Engineer: The target is a KTSC domain-containing protein from Pedobacter: MPSTAIAKIAYDKENEILMIEFQSGKIYYYMDVPEGVYLTLKTTRSKGGYFNKYIKGNYEFEELNLQ

The starting nanobody, numbered sequentially, is: QVQLVESGGGLVQPGGSLRLSCAASGFDFDNSGMNWVRQPPGKGLEWVSGIGPIRNAKTYADSVEGRFTIIRDNDKKMVYLQMTSLKTEDTAVYYCAKDKRPGGLSFGDDFDFDSEGQGTQVTVSS

Predicted complex (target, then binder):
Amino acid sequence: MPSTAIAKIAYDKENEILMIEFQSGKIYYYMDVPEGVYLTLKTTRSKGGYFNKYIKGNYEFEELNLQ
Amino acid sequence: QVQLVESGGGLVQPGGSLRLSCAASGFDFDNSGMNWVRQPPGKGLEWVSGIGPIRNAKTYADSVEGRFTIIRDNDKKMVYLQMTSLKTEDTAVYYCAKDKRPGGLSFGDDFDFDSEGQGTQVTVSS
């Protein structure tokens, strides 16, 4: 699991889905993530640190699998 | 071959509404991410919104969030963009685009923009 290297983030406000692409190219959808968590991740200087402390292990997630 | 046909553009006053349509064919639409991009006069392409096949995940550019809604209809192979509270800054040619990856990402930076489409002109002017 990439621990610190976030490449891109996106957020679906209606469905509360936080989408993260890591530098590895792996993409994860995190469910039921409040907008405040997304906004903090978006603006923080240490995105990997914030992710590891407040997001990783705190929300149900799916890894995006290509069909 | 991939075909994307946009329609529904027009002239509207600021504060008005329009609904754009995109008819899709020639690919596995149901498992593709779909996007709207626009080209304002004299400028490059700007990503507007995306919708993924997984969980109907939707994303919007900051400039349109709260005003635009992206919709997909897999039965009709259609994508729509419901635009409200239109501003003069929204004036552009609007194109729908297929995401490059099967399974699709709505991050707005990977899309398959086909030059065969003509786009649909939206003009917001008083």

Analyst: All structures and outcomes here are computed predictions, untested by experiment.

Engineer: In the binder's CDR2 loop, R55 lies against target I17 and M31 and pairs with E62. In CDR3, R101 pairs with target E21, near K8. Do R55→S and R101→K affect binding?

Analyst: They seem to: predicted binding weakens, so the starting design stays. No reliable pose emerges. Serine probably cannot replace arginine's reach and charge, but either substitution could be responsible.

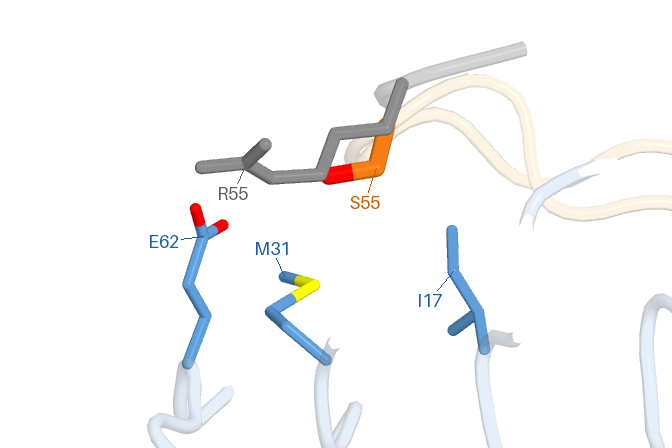
R55→S near target I17, M31 and E62, with the old side chain gray, the new orange and target residues blue. Dashes in these pictures mark polar contacts in a single prediction; the discussion ignores those that don't recur across predictions.

Engineer: In CDR2, G52 has no steady contact, while I54 rests on target Y29 and L64. Would G52→S with I54→V make the binder better?

Analyst: Probably, yes, and this becomes the current lead. V54 keeps both contacts, while S52 packs against target Y29 and hydrogen-bonds to it. That may explain the gain, though neither substitution is isolated.

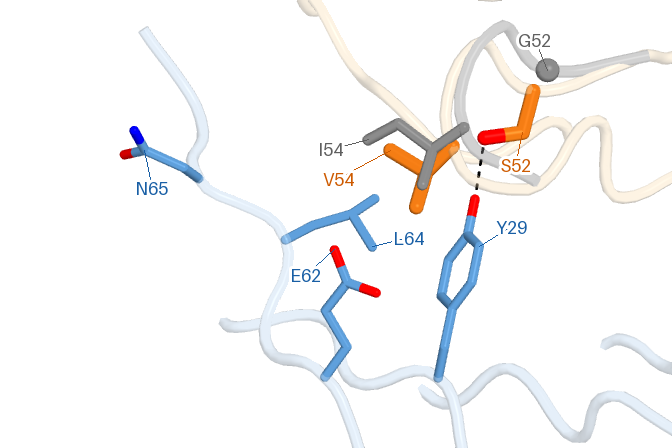
G52→S and I54→V with target Y29, E62, L64 and N65.

Engineer: Binder K58 has a backbone hydrogen bond to target D12 and a salt bridge to E14. CDR3's F107 covers target K8, I9, A10 and E21. Suppose K58→R and F107→P are introduced?

Analyst: Binding would probably weaken. R58 loses the salt bridge and P107 only grazes target K8. Either loss could matter.

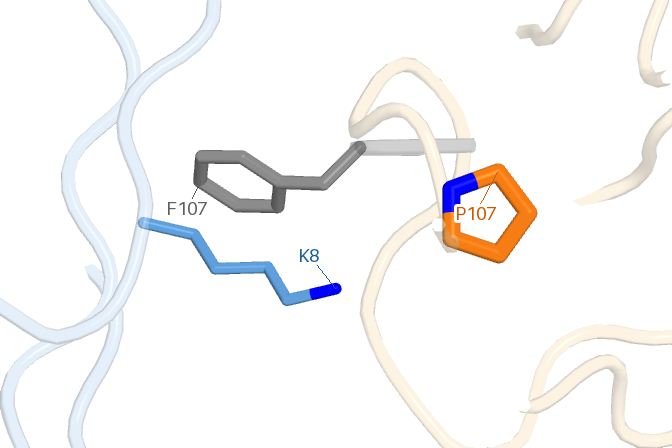
F107→P beside target K8, with the old binder overlaid on the new pose.

Engineer: Binder S52 bonds to target Y29, and T59 skims target A10, Y11 and M19. Do S52→V and T59→V tighten or loosen the modelled complex?

Analyst: Neither, so the lead stands. V52 retains packing without the hydrogen bond, and V59 makes only light contact. A new backbone bond from binder L105 to target K8 may offset that loss and reduced packing elsewhere.

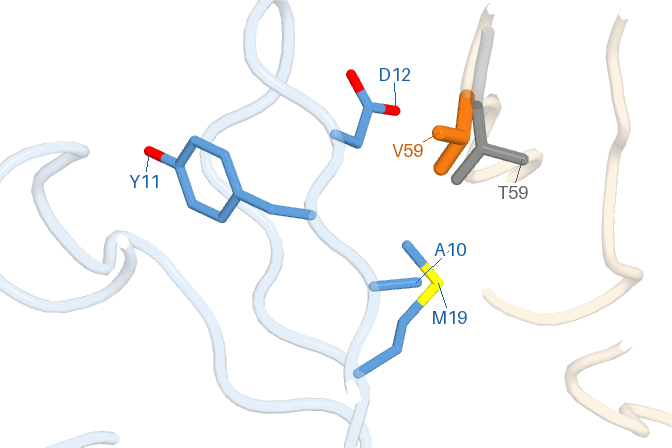
T59→V with target A10, Y11, D12 and M19.

Engineer: True or false: K58→R alone, at the contact with target D12 and E14, would boost affinity.

Analyst: False; predicted affinity falls. The backbone bond survives but the E14 salt bridge goes, suggesting that arginine's bulkier tip fits differently despite its matching charge.

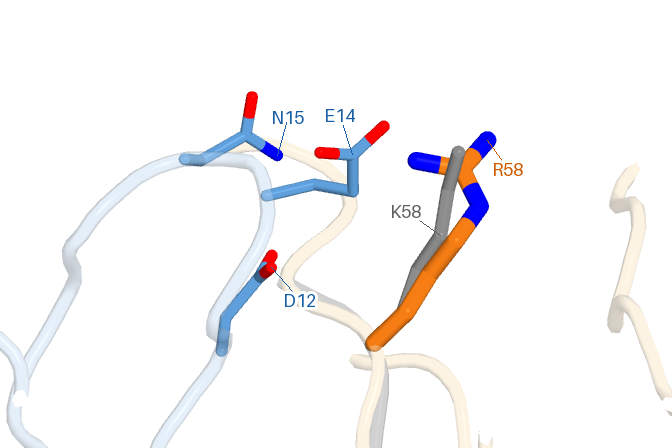
K58→R with target D12, E14 and N15.

Engineer: CDR3's D110 forms a salt bridge with target K8. Would D110→R mature affinity?

Analyst: No, it erodes predicted affinity. Arginine puts a positive charge beside that lysine, probably turning attraction into repulsion.

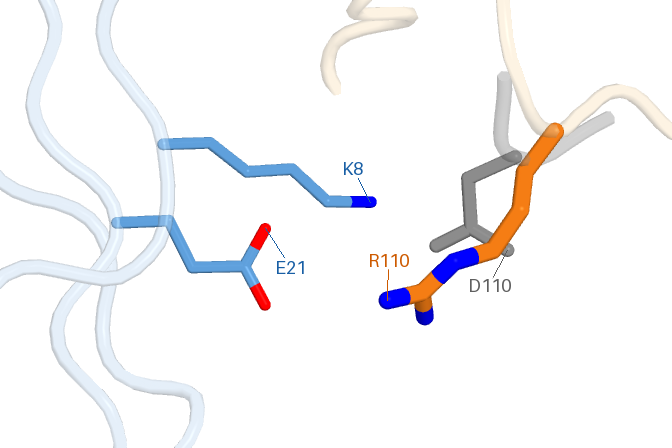
D110→R with target K8 and E21.

Engineer: Tell me whether R101→K alone, beside target E21 and K8, affects binding.

Analyst: It doesn't in the predictions, so R101 stays. Lysine keeps the E21 salt bridge and also sits near K8, suggesting either positive side chain serves.

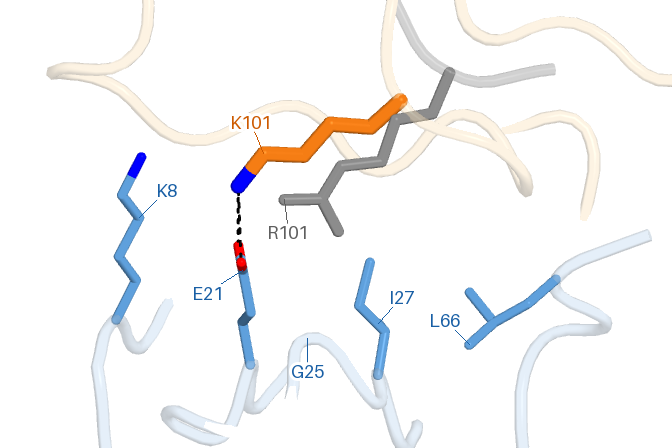
R101→K with target K8, E21, G25, I27 and L66.

Engineer: Binder R55 meets target M31 and E62, while CDR3's L105 lies across target M19, I27 and Y29. Would R55→S with L105→V be better?

Analyst: Probably not; it looks worse, with no dependable pose. Both side chains shorten. R55→S is suspect, since its earlier partner, R101→K, looks neutral alone.

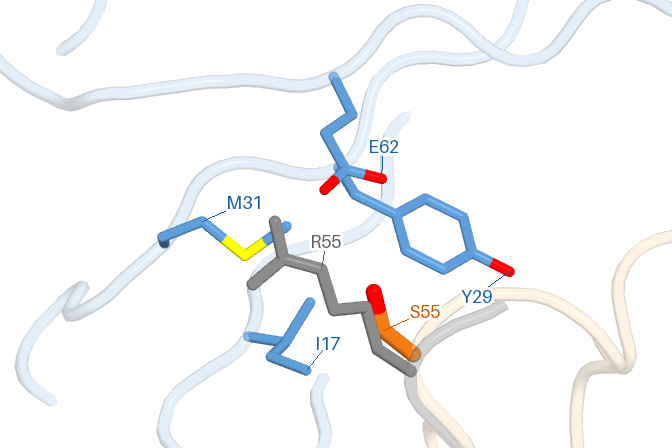
R55→S with target I17, Y29, M31 and E62.

Engineer: CDR1's D28 has no steady contact, and binder N56 brushes target D12 and N15. K58 engages target D12 and E14, and F107 covers target K8 through A10 and E21. What would D28→T, N56→D, K58→R and F107→G do?

Analyst: Predicted binding improves, and all four enter the current lead. T28 stays free, D56 and G107 make faint contact, and R58 keeps only its backbone bond. Binder N31, A57 and L105 gain packing on target L66, I17 and A10, respectively. Removing the phenyl ring may let the loops resettle, but no single substitution earns the credit.

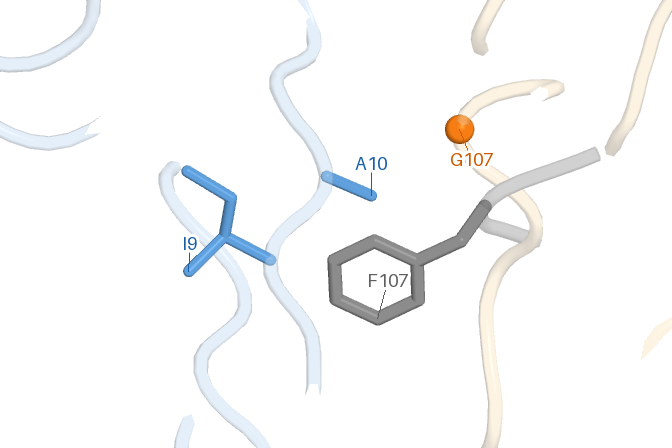
F107→G near target I9 and A10, with the old binder overlaid on the new pose.

Engineer: CDR1's S32 has no steady target contact. Does S32→Y tighten or loosen the modelled complex?

Analyst: It tightens it and joins the current lead. Y32 also lacks steady contact, but binder P53 now meets target L64, and G104 gains a backbone bond to target Y29. The ring may help indirectly by supporting neighboring loops.

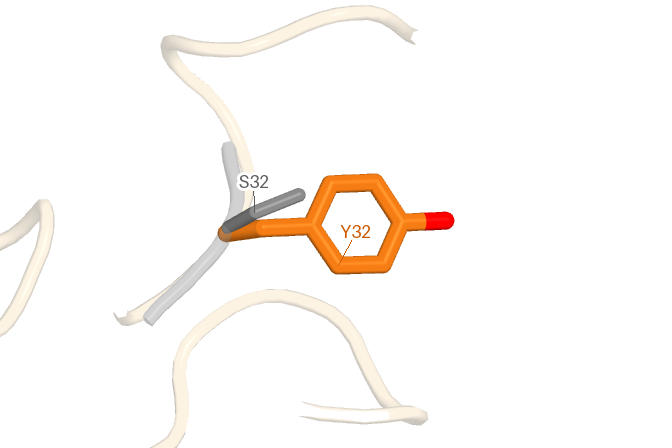
S32→Y, with no target residue close enough to draw.

Engineer: True or false: S52→L, replacing the serine bonded to target Y29, would boost affinity.

Analyst: False; predicted affinity drops sharply. Leucine contacts target M19 instead, and packing on target E62, L64 and L66 thins. Its bulk probably displaces the loop.

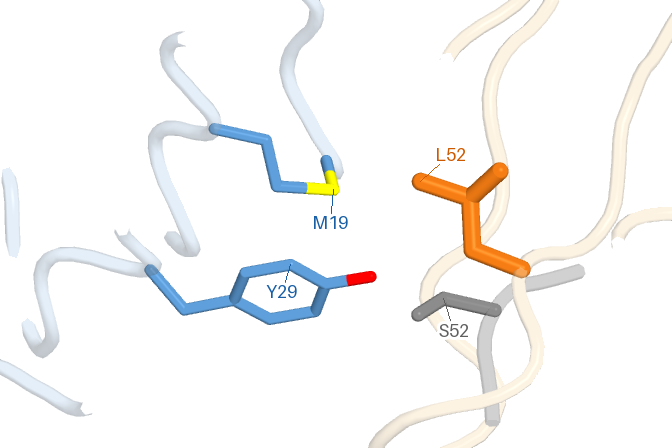
S52→L with target M19 and Y29.

Engineer: In CDR3, P102 rests on target L66, and F113 has no steady contact. Would P102→R with F113→L mature affinity?

Analyst: No, computed affinity erodes badly. R102 adds a bond to L66's backbone and L113 stays clear, but binder G103 loses its bond to target Y29. Both original residues may help shape CDR3.

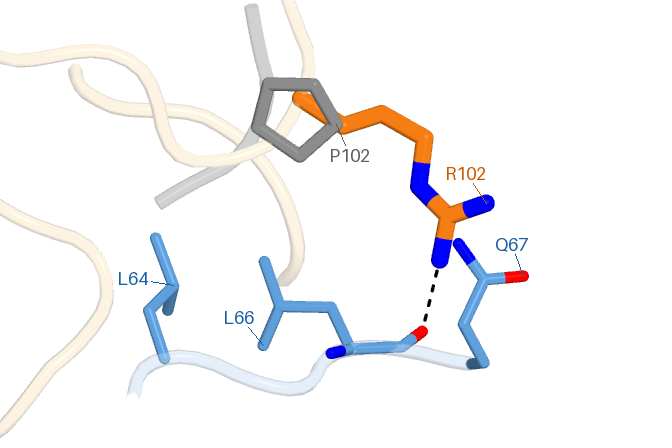
P102→R with target L64, L66 and Q67.

Engineer: Binder N31 holds target L66 and Q67, S52 bonds to target Y29, D109 lacks steady contact, and D110 grazes target K8. Do N31→S, S52→V, D109→S and D110→W affect binding?

Analyst: They seem to: predicted binding weakens greatly. Lost hydrogen bonds are plausible, but without a trustworthy pose the cause stays open.

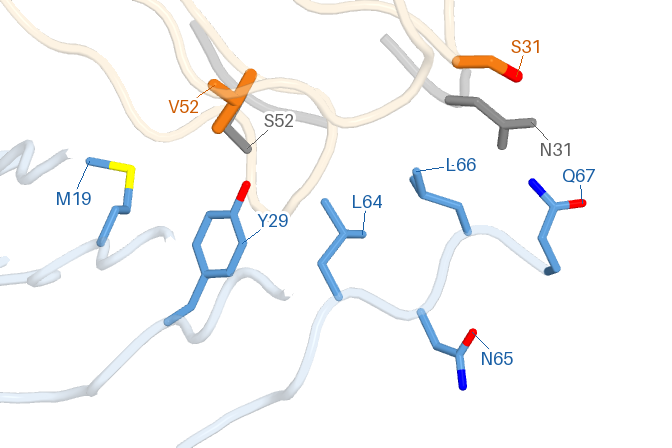
N31→S and S52→V with target residues including Y29, L66 and Q67.

Engineer: Binder A57 sits on target I17 and Y29, P102 on target L66, and D110 near target K8, while F113 lacks steady contact. Would A57→P, P102→R, D110→Y and F113→L help?

Analyst: Probably not; the design looks far worse. P57, R102 and Y110 all touch the target, yet binder S52 lets go of target Y29. Proline may distort CDR2, though the previously unfavorable pair at 102 and 113 is also present.

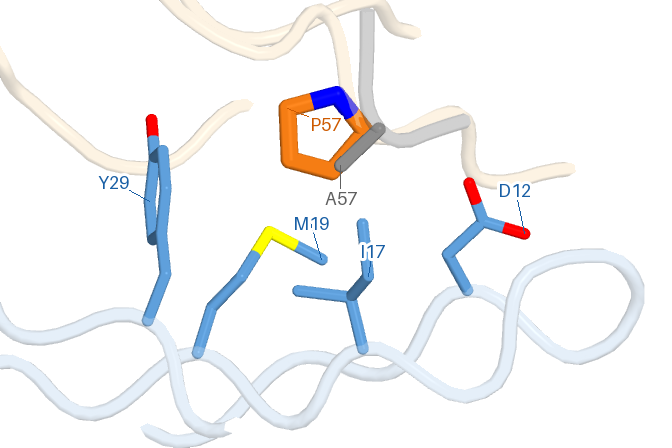
A57→P with target D12, I17, M19 and Y29.

Engineer: Binder S52 and V54 share target Y29, V54 also meets target L64, R58 bonds to target D12, and G107 skims target K8 and A10. Suppose they revert: S52→G, V54→I, R58→K and G107→F?

Analyst: Binding would probably weaken a great deal. I54 adds contact with target E62 and F107 covers target A10, but K58 regains no salt bridge. Binder positions 52, 103 and 104 all lose hydrogen bonds to target Y29, which likely outweighs the extra packing.

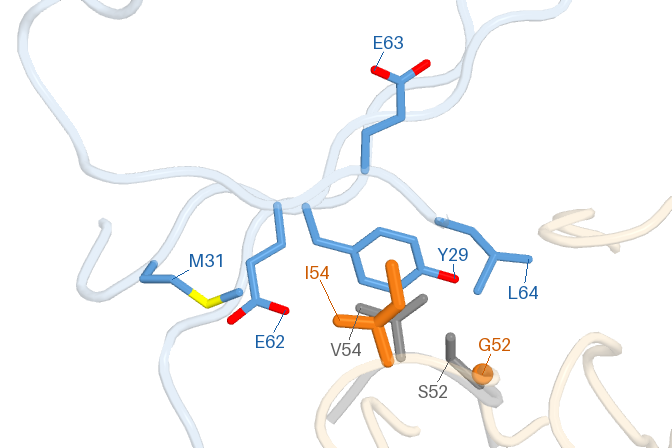
S52→G and V54→I with target Y29, M31, E62, E63 and L64.

Engineer: Does P102→R alone, against target L66, tighten or loosen the modelled complex?

Analyst: It loosens it. Arginine bonds to the backbone of target L66 and Q67, but binder P53, R55 and G104 each lose a contact, so proline's rigidity may matter more. The larger drop with F113→L suggests that substitution also hurts.

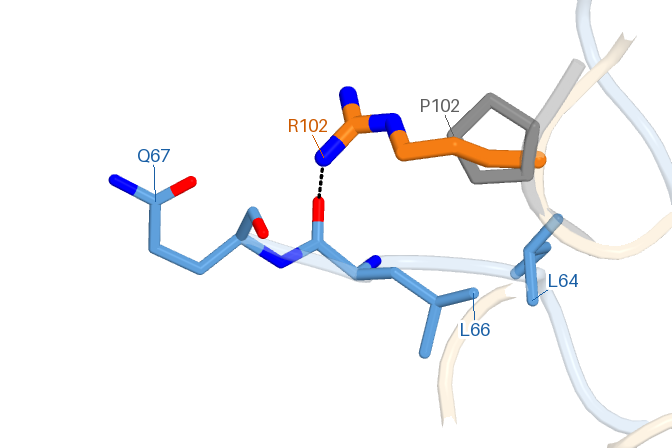
P102→R beside target L64, L66 and Q67.

Engineer: Binder S52, G103 and G104 hydrogen-bond to target Y29, and S106 brushes target K8 and A10. True or false: S52→Y, G103→L, G104→I and S106→Y would boost affinity.

Analyst: False; expected affinity plunges, with no convincing pose. Large side chains probably crowd the close approach to Y29.

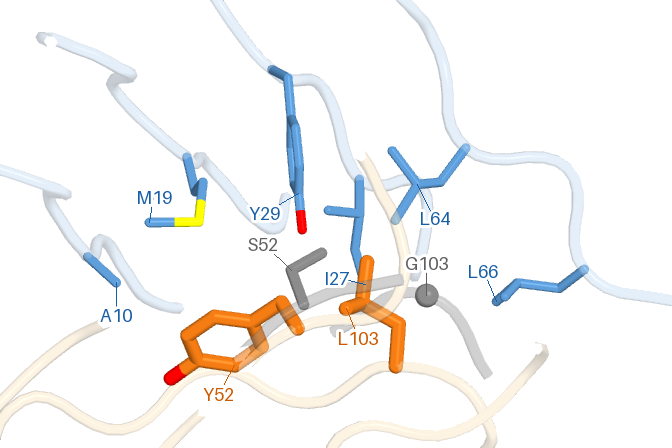
S52→Y and G103→L with target residues including M19, I27 and Y29.

Engineer: Binder V54 touches target Y29 and L64, R55 target M31 and E62, G104 target Y29, and L105 target A10, M19 and Y29. Would V54→L, R55→K, G104→D and L105→I mature affinity?

Analyst: No, predicted affinity erodes severely, and the pose is uncertain. Aspartate may disrupt the glycine turn, but even the three conservative substitutions alter shape.

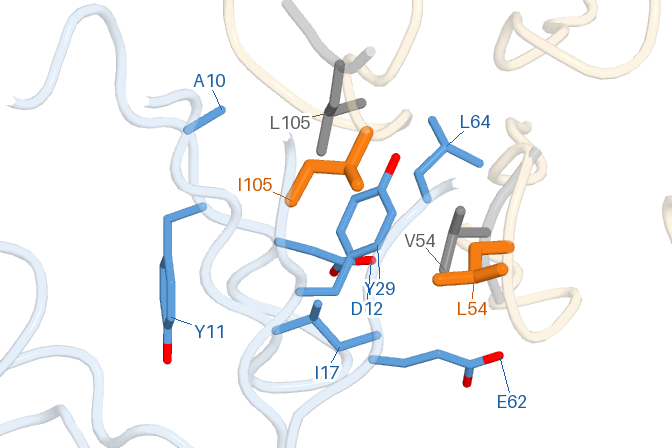
V54→L and L105→I with target residues including A10, Y29 and L64.

Engineer: Binder S52 bonds to target Y29, D56 grazes target D12, G107 skims target K8 and A10, and F113 lacks steady contact. Do S52→A, D56→N, G107→P and F113→L affect binding?

Analyst: They seem to: modelled binding is much weaker. A52 packs without the hydrogen bond, N56 still grazes, and P107 has no steady contact. Binder G104 and L105 each lose a contact, hinting at a reshaped CDR3.

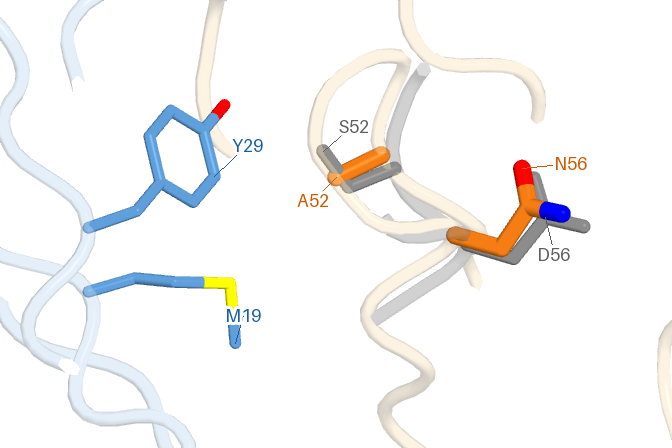
S52→A and D56→N with target M19 and Y29.

Engineer: Which design is best overall?

Analyst: The one carrying D28→T, S32→Y, G52→S, I54→V, N56→D, K58→R and F107→G, predicted to be far better than the start, with a confidently modelled interface: QVQLVESGGGLVQPGGSLRLSCAASGFTFDNYGMNWVRQPPGKGLEWVSGISPVRDARTYADSVEGRFTIIRDNDKKMVYLQMTSLKTEDTAVYYCAKDKRPGGLSGGDDFDFDSEGQGTQVTVSS

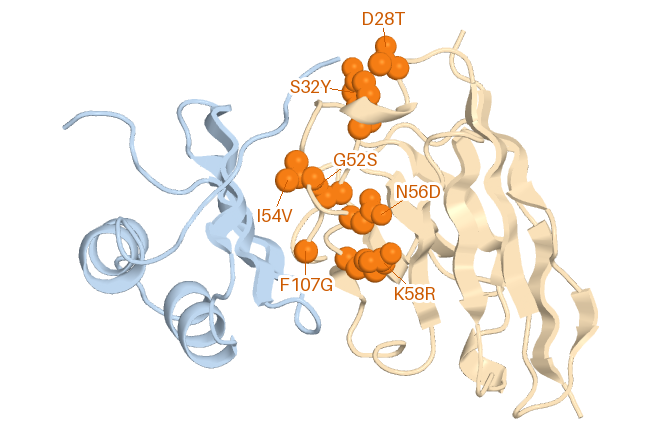
The final complex, with the target pale blue, the binder pale orange and changed side chains as orange spheres.

Engineer: What does this target want from a binder?

Analyst: The predictions favor surrounding target Y29 with a small hydrogen-bonding serine at binder 52, glycines at 103 and 104, and hydrophobic V54, A57 and L105. Binder P53 covers target L64, while N31 and P102 meet target L66. Positive side chains at binder 55 and 101 suit target E62 and E21, and position 58 makes a backbone bond to target D12. Aromatics at binder 32 and 113 appear to help indirectly. The predictions disfavor leucine's bulk at 52, arginine at 102 or 110 and, less certainly, shortening R55 or enlarging the paired glycines.